Interviewer: A phenylalanine sits on a helix at this target's site, with an isoleucine and a leucine right after it. The target is a PIN domain-containing protein from Sphingomonadaceae, and the binder is a 63-residue minibinder.

The target sequence is: MKAVDTNILARFILADDEHQSAMASEILGAPVWVSLTVWLELGWVLSKRAALGRAMVADAIETLLQLGTIHTADRDGLSWAVTRYREGADWADMIHLVSARSVADGFVTFDRGIAIHAGQSPVPVETLI

The starting binder is: SKEQLRKFVKGLKRMLAQAQREIREYRESGEKTEKSRKKYEERLRDEKELIEAIAINEEKAAQ

A model of the two together, with the target as the first chain:
Amino acid sequence: MKAVDTNILARFILADDEHQSAMASEILGAPVWVSLTVWLELGWVLSKRAALGRAMVADAIETLLQLGTIHTADRDGLSWAVTRYREGADWADMIHLVSARSVADGFVTFDRGIAIHAGQSPVPVETLI
Amino acid sequence: SKEQLRKFVKGLKRMLAQAQREIREYRESGEKTEKSRKKYEERLRDEKELIEAIAINEEKAAQ
């Protein structure tokens, strides 16, 4: 099983180069590993660099998470993060919460927005004053 | 946009065609190993998931 970088996923989703998009489809047609750091970067690439709307970014990531060839840490946590992102949460913040779930008892921040947008967070969120 | 959804669906259809080719190749092969049988079973699941994903995203693109 091979790990893929963000650009393999971005070429697949954006389909802005026919040759590279076809190669990306072929690579993703076999088992691949997608790390949390790649998921984090993908959200930024799609929303900021490609200027895709929030709903389209969420749809693309959610569809990838349904595919059996896509292996990743914490698929349920990522599905939760997509749901929060649709509702207005910052993608990077939600990925930080997902990454903390298996190793931390809480997430500490000065940003009130994280707790507000997280809803049922995978880890307790403590906002400092 | 609807156009970006159509491009995304095109990629999913390429993955589906690849899975279907591998399924056909296994069914037509004269020699079947445990390794090739396990891969075939994975491709059958992939085919089902891809058909569903394509249908969902095609519906969105048509609206």

How do they meet?

Designer: That phenylalanine is the target's Phe12. The binder's first helix lies over it and target Ile13, Met56 and Thr63, while the second runs past target Asp59, Leu67 and Gly68. All the complexes here are computer models, so every binding outcome is a prediction, with nothing measured.

Interviewer: The first variant of the binder is R14K/L50V/A53E. What do those positions do?

Designer: Arg14, on the first helix, rests against target Ala22 and Ser25. On the second, Leu50 contacts target Leu67 and Ala53 grazes target Thr63. The combination is predicted to impair binding severely, and no reliable pose emerges. Shorter side chains or the new acid could be responsible, but their effects can't be separated.

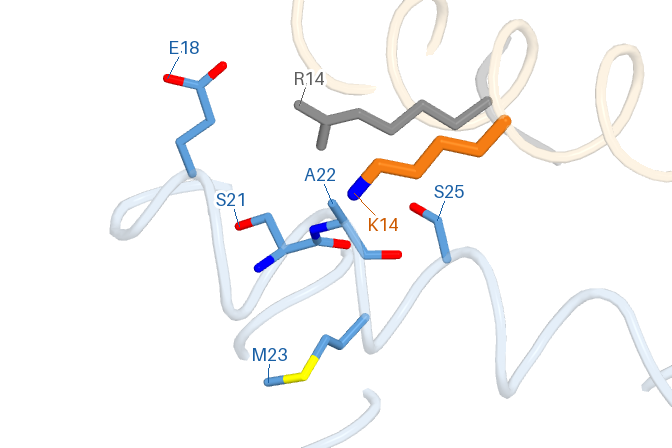
R14K laid onto the earlier pose near target Glu18, Ala22 and Ser25, with the old side chain gray, the new one orange and target residues blue. These views use one predicted model apiece and draw its polar contacts as dashes; the text follows the consensus of the predictions, so the two can differ.

Interviewer: What about E49R?

Designer: Binder Glu49 hydrogen-bonds to the backbone of target Gly68. With arginine, predicted affinity decreases sharply and the model cannot place the binder with confidence. Arginine is longer and its side chain cannot accept a hydrogen bond, so it may fit that backbone poorly.

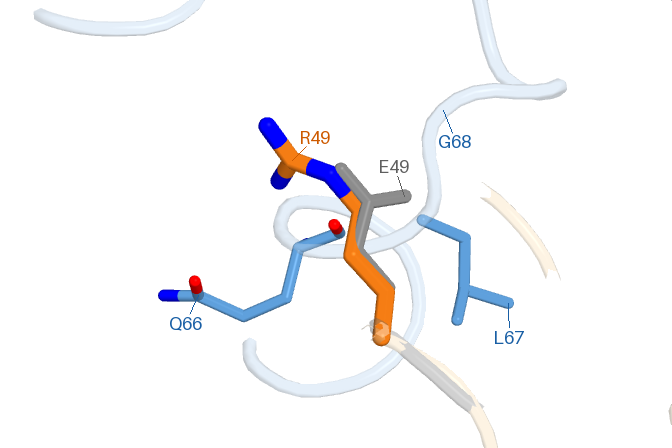
E49R laid onto the earlier pose, beside target Gln66, Leu67 and Gly68.

Interviewer: And E42Q, which swaps an acid for its amide?

Designer: Glu42, on the binder's second helix, has no lasting contact with the target. The variant is less likely to bind, by the model, and its pose is uncertain. The contacts don't explain why.

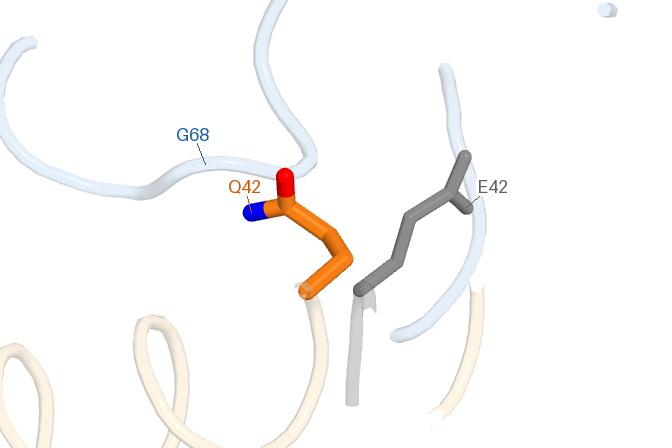
E42Q with target Gly68.

Interviewer: What does L5A/F8Q/K10Q replace?

Designer: All are on the binder's first helix. Leu5 leans on target Met56, Phe8 nestles among target Phe12, Ile13, Met56, Ala60 and Thr63, and Lys10 brushes target Glu18. The change is computed to be highly unfavorable, with no dependable pose. Removing nonpolar bulk from a greasy patch is a plausible cause, though no mutation is isolated.

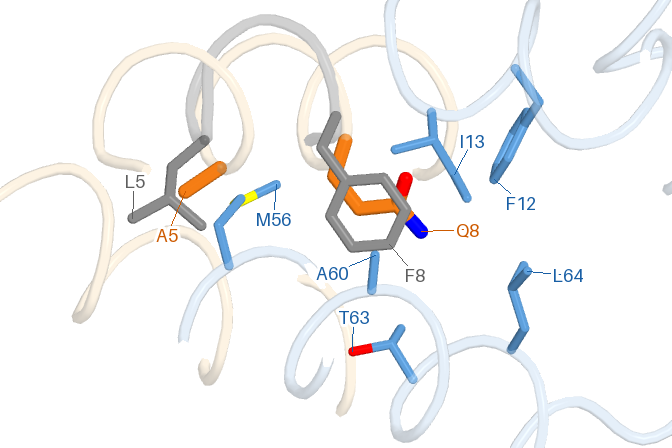
F8Q and L5A laid onto the earlier pose, with target Phe12, Ile13, Met56, Ala60 and Thr63.

Interviewer: How does M15I fare?

Designer: Binder Met15 reaches target Phe12, Ser25, Leu28 and Leu67. Isoleucine is predicted to weaken binding, and the placement becomes uncertain. It is also nonpolar, but it branches near the backbone and probably cannot follow methionine's long, flexible path.

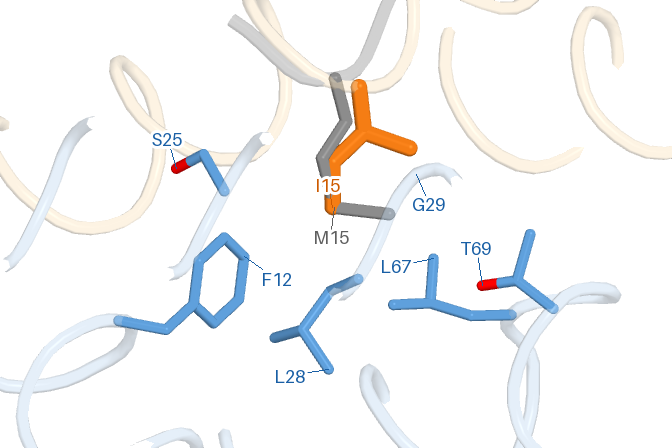
M15I among target Phe12, Ser25, Leu28 and Leu67.

Interviewer: Does E58D make a difference?

Designer: Glu58, on the binder's second helix, makes no steady target contact. Predicted affinity is essentially unchanged. Aspartate keeps the charge and stays clear of the target too. Binder Arg14 gains a hydrogen bond to target Ser21, but the starting design remains the current lead.

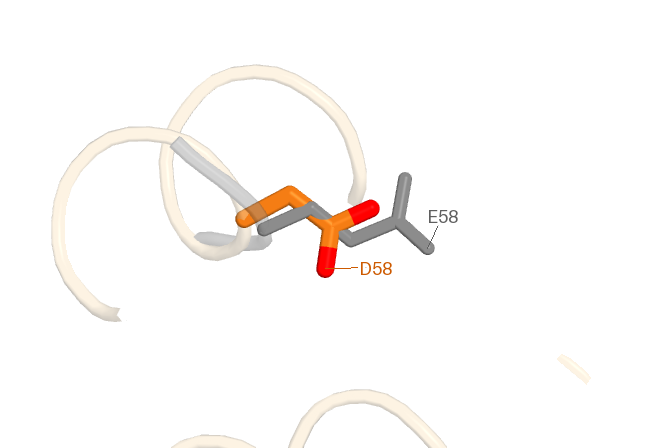
E58D, with no target residue close enough to draw.

Interviewer: What happens with R14I?

Designer: This replaces the binder arginine lying along target Ala22 and Ser25. The variant is far less likely to bind, by the model, and has no convincing pose. That surface includes target Glu18 and Ser21, so a long side chain with a charged tip may suit it better than a short, greasy one.

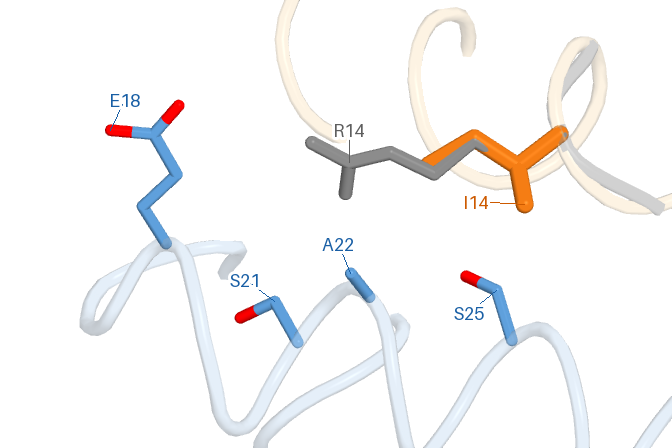
R14I near target Glu18, Ser21, Ala22 and Ser25.

Interviewer: And N57L?

Designer: Asn57, on the binder's second helix, hydrogen-bonds to target Thr63. Leucine is predicted to strengthen binding greatly, and this variant becomes the current lead. The hydrogen bond is gone, and leucine only skims target Asp59 and Thr63, so the contacts hardly account for the gain. Leucine favors helices more than asparagine does and is easier to remove from water, either of which may help.

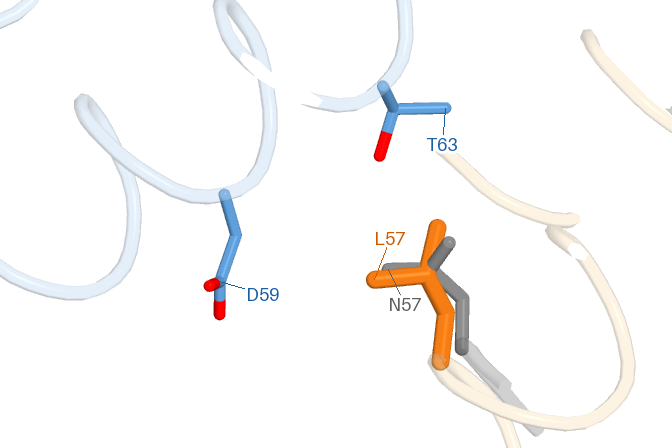
N57L beside target Asp59 and Thr63.

Interviewer: What does E22D do to that lead?

Designer: Glu22, on the binder's first helix, has no persistent target contact. The mutation is computed to be about neutral and is not kept. Aspartate makes no steady contact either, so the interface probably sees little difference.

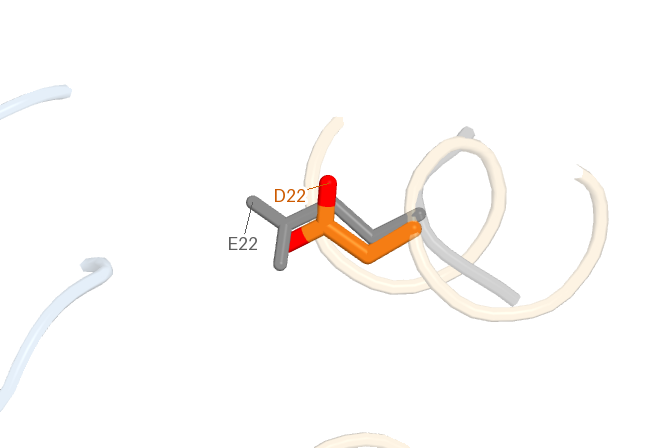
E22D, with no target residue within drawing range.

Interviewer: Next is G11Q/K60L.

Designer: Binder Gly11 lies just within reach of target Phe12 and Ser25. Binder Lys60 rests on target Asp59 and forms a salt bridge with it, though the like charge of target Arg86 is close. Predicted affinity decreases. Gln11 hydrogen-bonds to target Ser25 and the backbones of Phe12 and Ser21, and also contacts Ala15, while Leu60 scarcely reaches Asp59. Losing the salt bridge may outweigh the additions, or glutamine may crowd the interface.

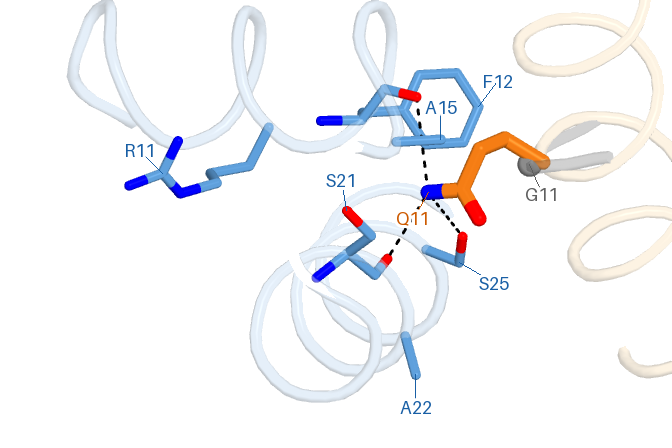
G11Q with target Phe12, Ala15, Ser21 and Ser25.

Interviewer: How about L5F?

Designer: Binder Leu5 sits against target Met56. The swap is predicted to impair binding. Phenylalanine meets the same methionine and finds no new partner, so its larger, rigid ring may simply fit less well.

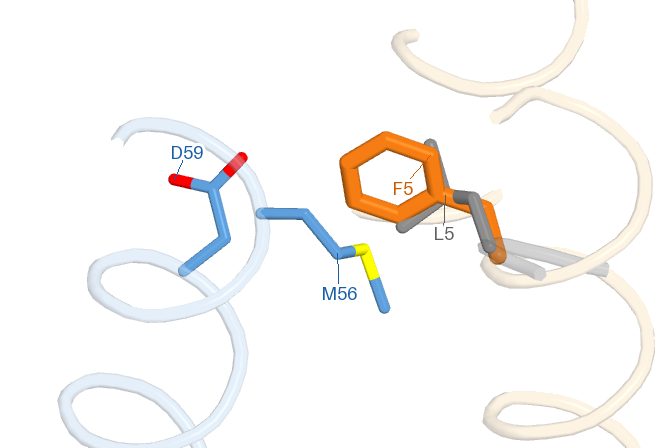
L5F next to target Met56 and Asp59.

Interviewer: What does Q4F/K7M/F8I involve?

Designer: In the current lead, Gln4 touches target Leu52, Lys7 touches target Ala15, and Phe8 occupies the patch around target Phe12 and Ile13. Together the mutations are computed to be very unfavorable, and no trustworthy pose results. All the replacements are nonpolar, so greasiness alone seems insufficient, but the blame can't be assigned to any one.

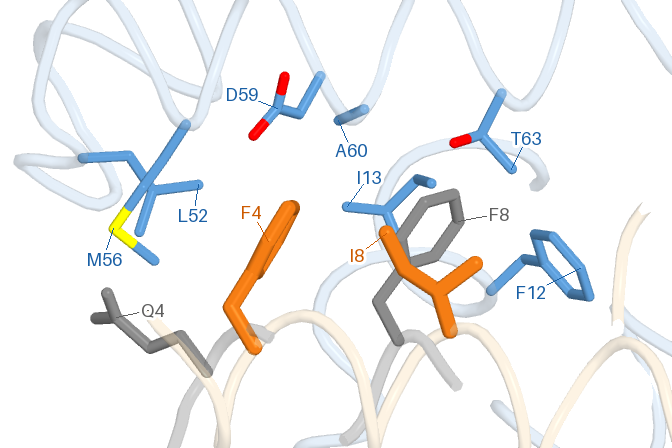
F8I and Q4F with target Phe12, Ile13, Leu52, Met56 and Thr63.

Interviewer: Then E42Q/D46L/E49Q, on the binder's second helix?

Designer: Glu42 has no stable contact, Asp46 grazes target Gly68 and Thr69, and Glu49 hydrogen-bonds to the target's Gly68 backbone. Predicted affinity increases, making this the current lead.

Binder Leu46 now lies against target Gly29, Leu67 and Thr69. Gln49 keeps the backbone bond and adds contact with Leu67, while Gln42 only brushes Gly29 and Thr69. Elsewhere, binder Arg43 bonds to the target's Gly29 backbone, binder Leu57 settles onto target Asp59, and binder Met15 trades target Ser25 and Leu67 for Gly29. Binder Lys10 loses a salt bridge to target Glu18. Neutral side chains probably suit this uncharged patch better than acids do. The credit belongs to the set, especially as E42Q alone was computed to be unfavorable in the starting design.

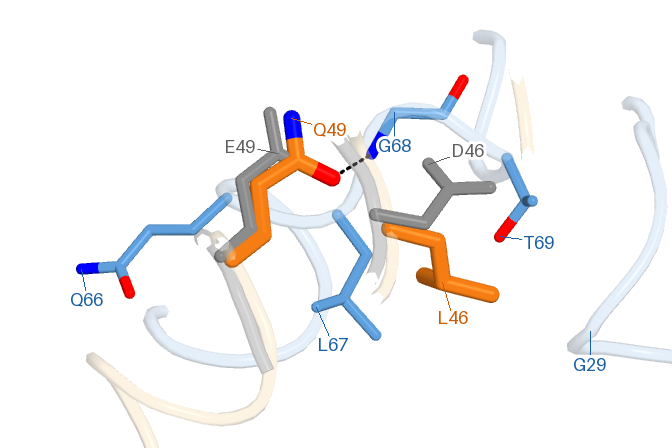
E49Q and D46L with target Gly29, Leu67, Gly68 and Thr69.

Interviewer: What comes of L5F/L57V?

Designer: Binder Leu5 contacts target Met56, and binder Leu57 contacts target Asp59 and Thr63. The pair is predicted to weaken binding greatly. Phe5 reaches Met56 and Asp59, but Val57 is left barely meeting Thr63. The pose shifts, and binder Gln4 loses its hydrogen bonds to the backbones of target Ile13 and Leu14. Adding bulk on one helix while trimming the other may tilt the binder.

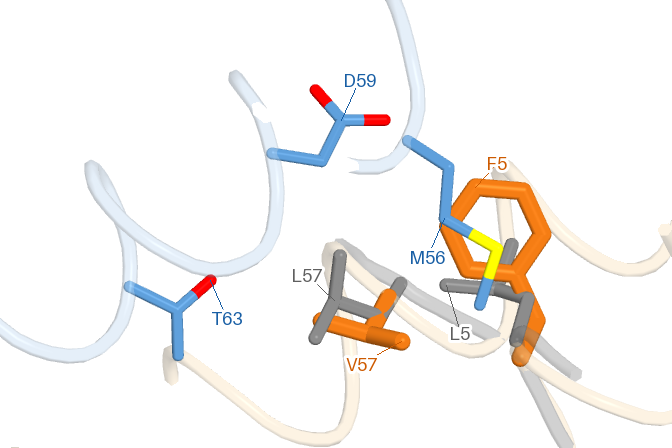
L5F and L57V near target Met56, Asp59 and Thr63.

Interviewer: And R45A/I56V?

Designer: Arg45 and Ile56 are on the binder's second helix, and neither has a steady target contact. The variant is predicted to improve binding and becomes the current lead. The smaller replacements make no steady contact either, although binder Lys10 regains its salt bridge with target Glu18. Any effect is presumably indirect, and the contacts don't reveal how it arises.

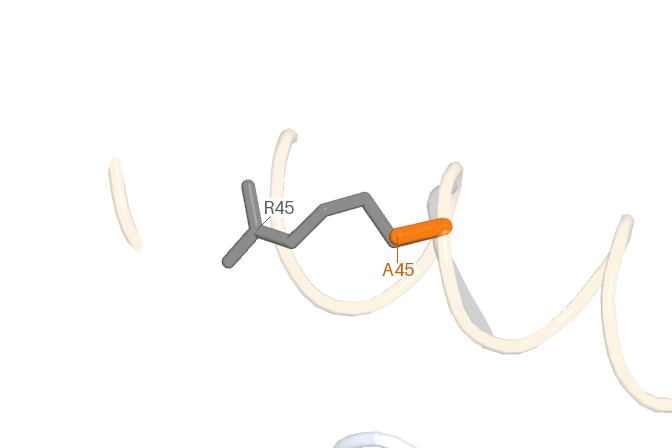
R45A, with no target residue near enough to show.

Interviewer: Where does F8I/L57F take things?

Designer: Binder Phe8 spans target Phe12, Ile13, Met56, Ala60 and Thr63, and binder Leu57 rests on target Asp59. Predicted affinity decreases steeply. Phe57 touches Asp59 and Thr63, but Ile8 retains only Ile13. Despite small gains elsewhere, binder Leu12 loses target Thr63 and binder Leu46 loses target Leu67. Isoleucine probably underfills the ring's space, though Phe57 may contribute.

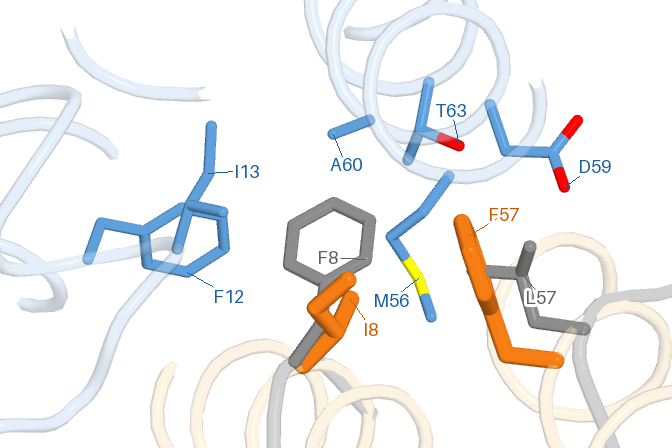
F8I and L57F with target Phe12, Ile13, Met56, Asp59 and Thr63.

Interviewer: What about L5S/L57F?

Designer: The binder's Leu5 and Leu57 contact target Met56 and Asp59, respectively. This variant is less likely to bind, by the model. Ser5 hardly reaches Met56, while Phe57 lies against both residues, and binder Lys60 no longer rests on Asp59. The ring may make up poorly for the lost leucine, or may disturb its neighbors.

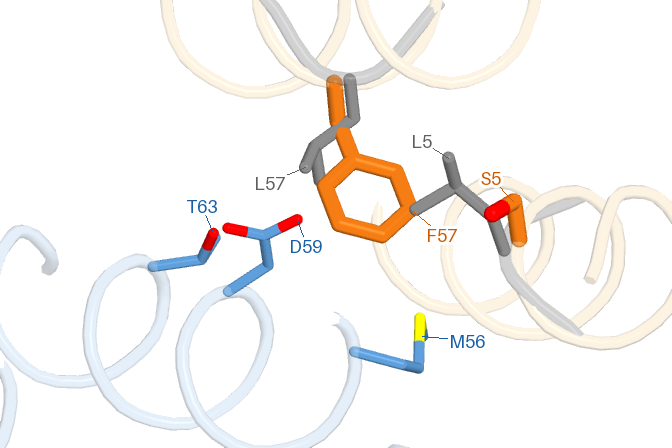
L57F and L5S beside target Met56, Asp59 and Thr63.

Interviewer: And F8Y/Q42L?

Designer: Binder Phe8 fills the nonpolar patch by target Phe12, and binder Gln42 lightly touches target Gly29, Gly68 and Thr69. The pair is predicted to impair binding severely. Tyr8 keeps the ring's contacts and adds a hydrogen bond to the target's Ala60 backbone, while Leu42 just brushes target Pro31. Binder Met15 loses its backbone bond to target Ser25. Burying a hydroxyl may cost more than its bond repays, but Leu42 could share the blame.

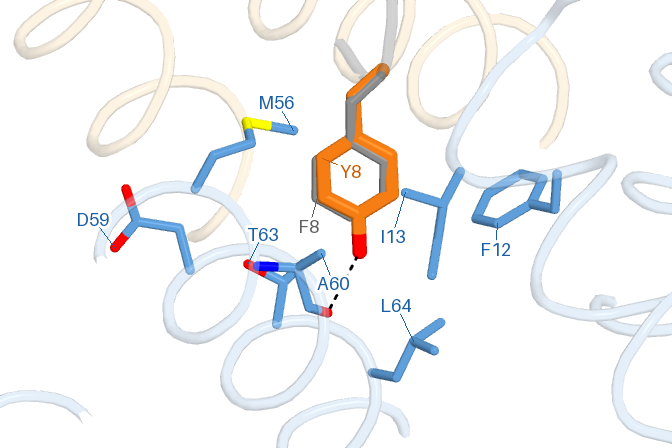
F8Y among target Phe12, Ile13, Met56, Ala60 and Thr63.

Interviewer: What does M15Y do?

Designer: Binder Met15 now contacts target Phe12, Leu28 and Gly29, and its backbone hydrogen-bonds to target Ser25. Tyrosine is computed to be strongly unfavorable, leaving no reliable pose. Taken with the isoleucine result, that suggests a space suited to a slender, flexible chain.

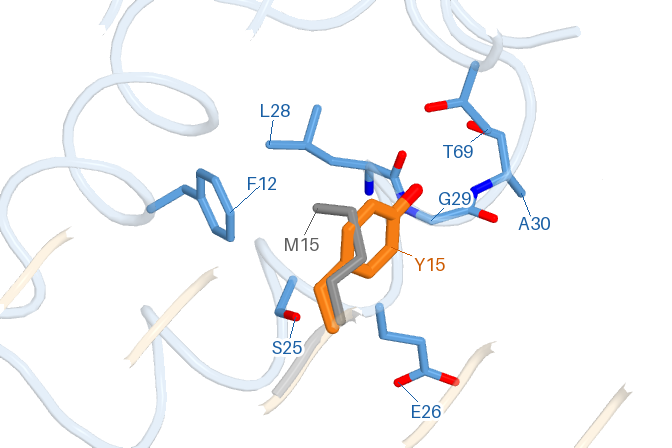
M15Y laid onto the earlier pose, near target Phe12, Ser25, Leu28 and Gly29.

Interviewer: Which design comes out best overall?

Designer: The one carrying E42Q/R45A/D46L/E49Q/I56V/N57L. It is far more likely to bind than the start, by the model, and its predicted interface is confident.

Its sequence is: SKEQLRKFVKGLKRMLAQAQREIREYRESGEKTEKSRKKYEQRLALEKQLIEAIAVLEEKAAQ

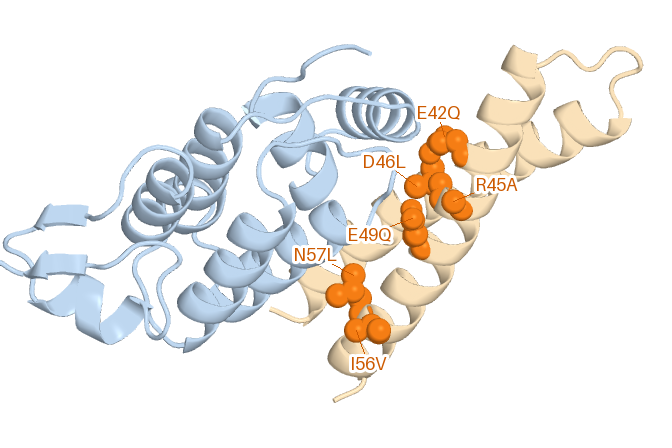
The whole final complex, with the target pale blue, the binder pale orange and side chains that differ from the start as orange spheres.

Interviewer: So what does this target want from a binder?

Designer: The predictions favor a closely fitted nonpolar core on the first helix. Binder Phe8 covers the patch around target Phe12 and Ile13, with Leu12 alongside, Leu5 on target Met56 and flexible Met15 reaching target Leu28. On the second helix, they favor binder Leu57 by target Asp59, and Leu46, Gln49 and Leu50 as an uncharged group around target Leu67. At the rim, the best model pairs binder Lys10 and Arg14 with target Glu18, and binder Lys60 with target Asp59.

The predictions argue against branched or aromatic replacements for binder Met15, isoleucine at position 14, arginine at 49 and phenylalanine at 5. Every variant that replaces Phe8 has much lower predicted affinity, though each carries other mutations too. Extra hydrogen bonds are no guarantee of a predicted gain here, and the models seem to favor side chains whose shape matches the surface.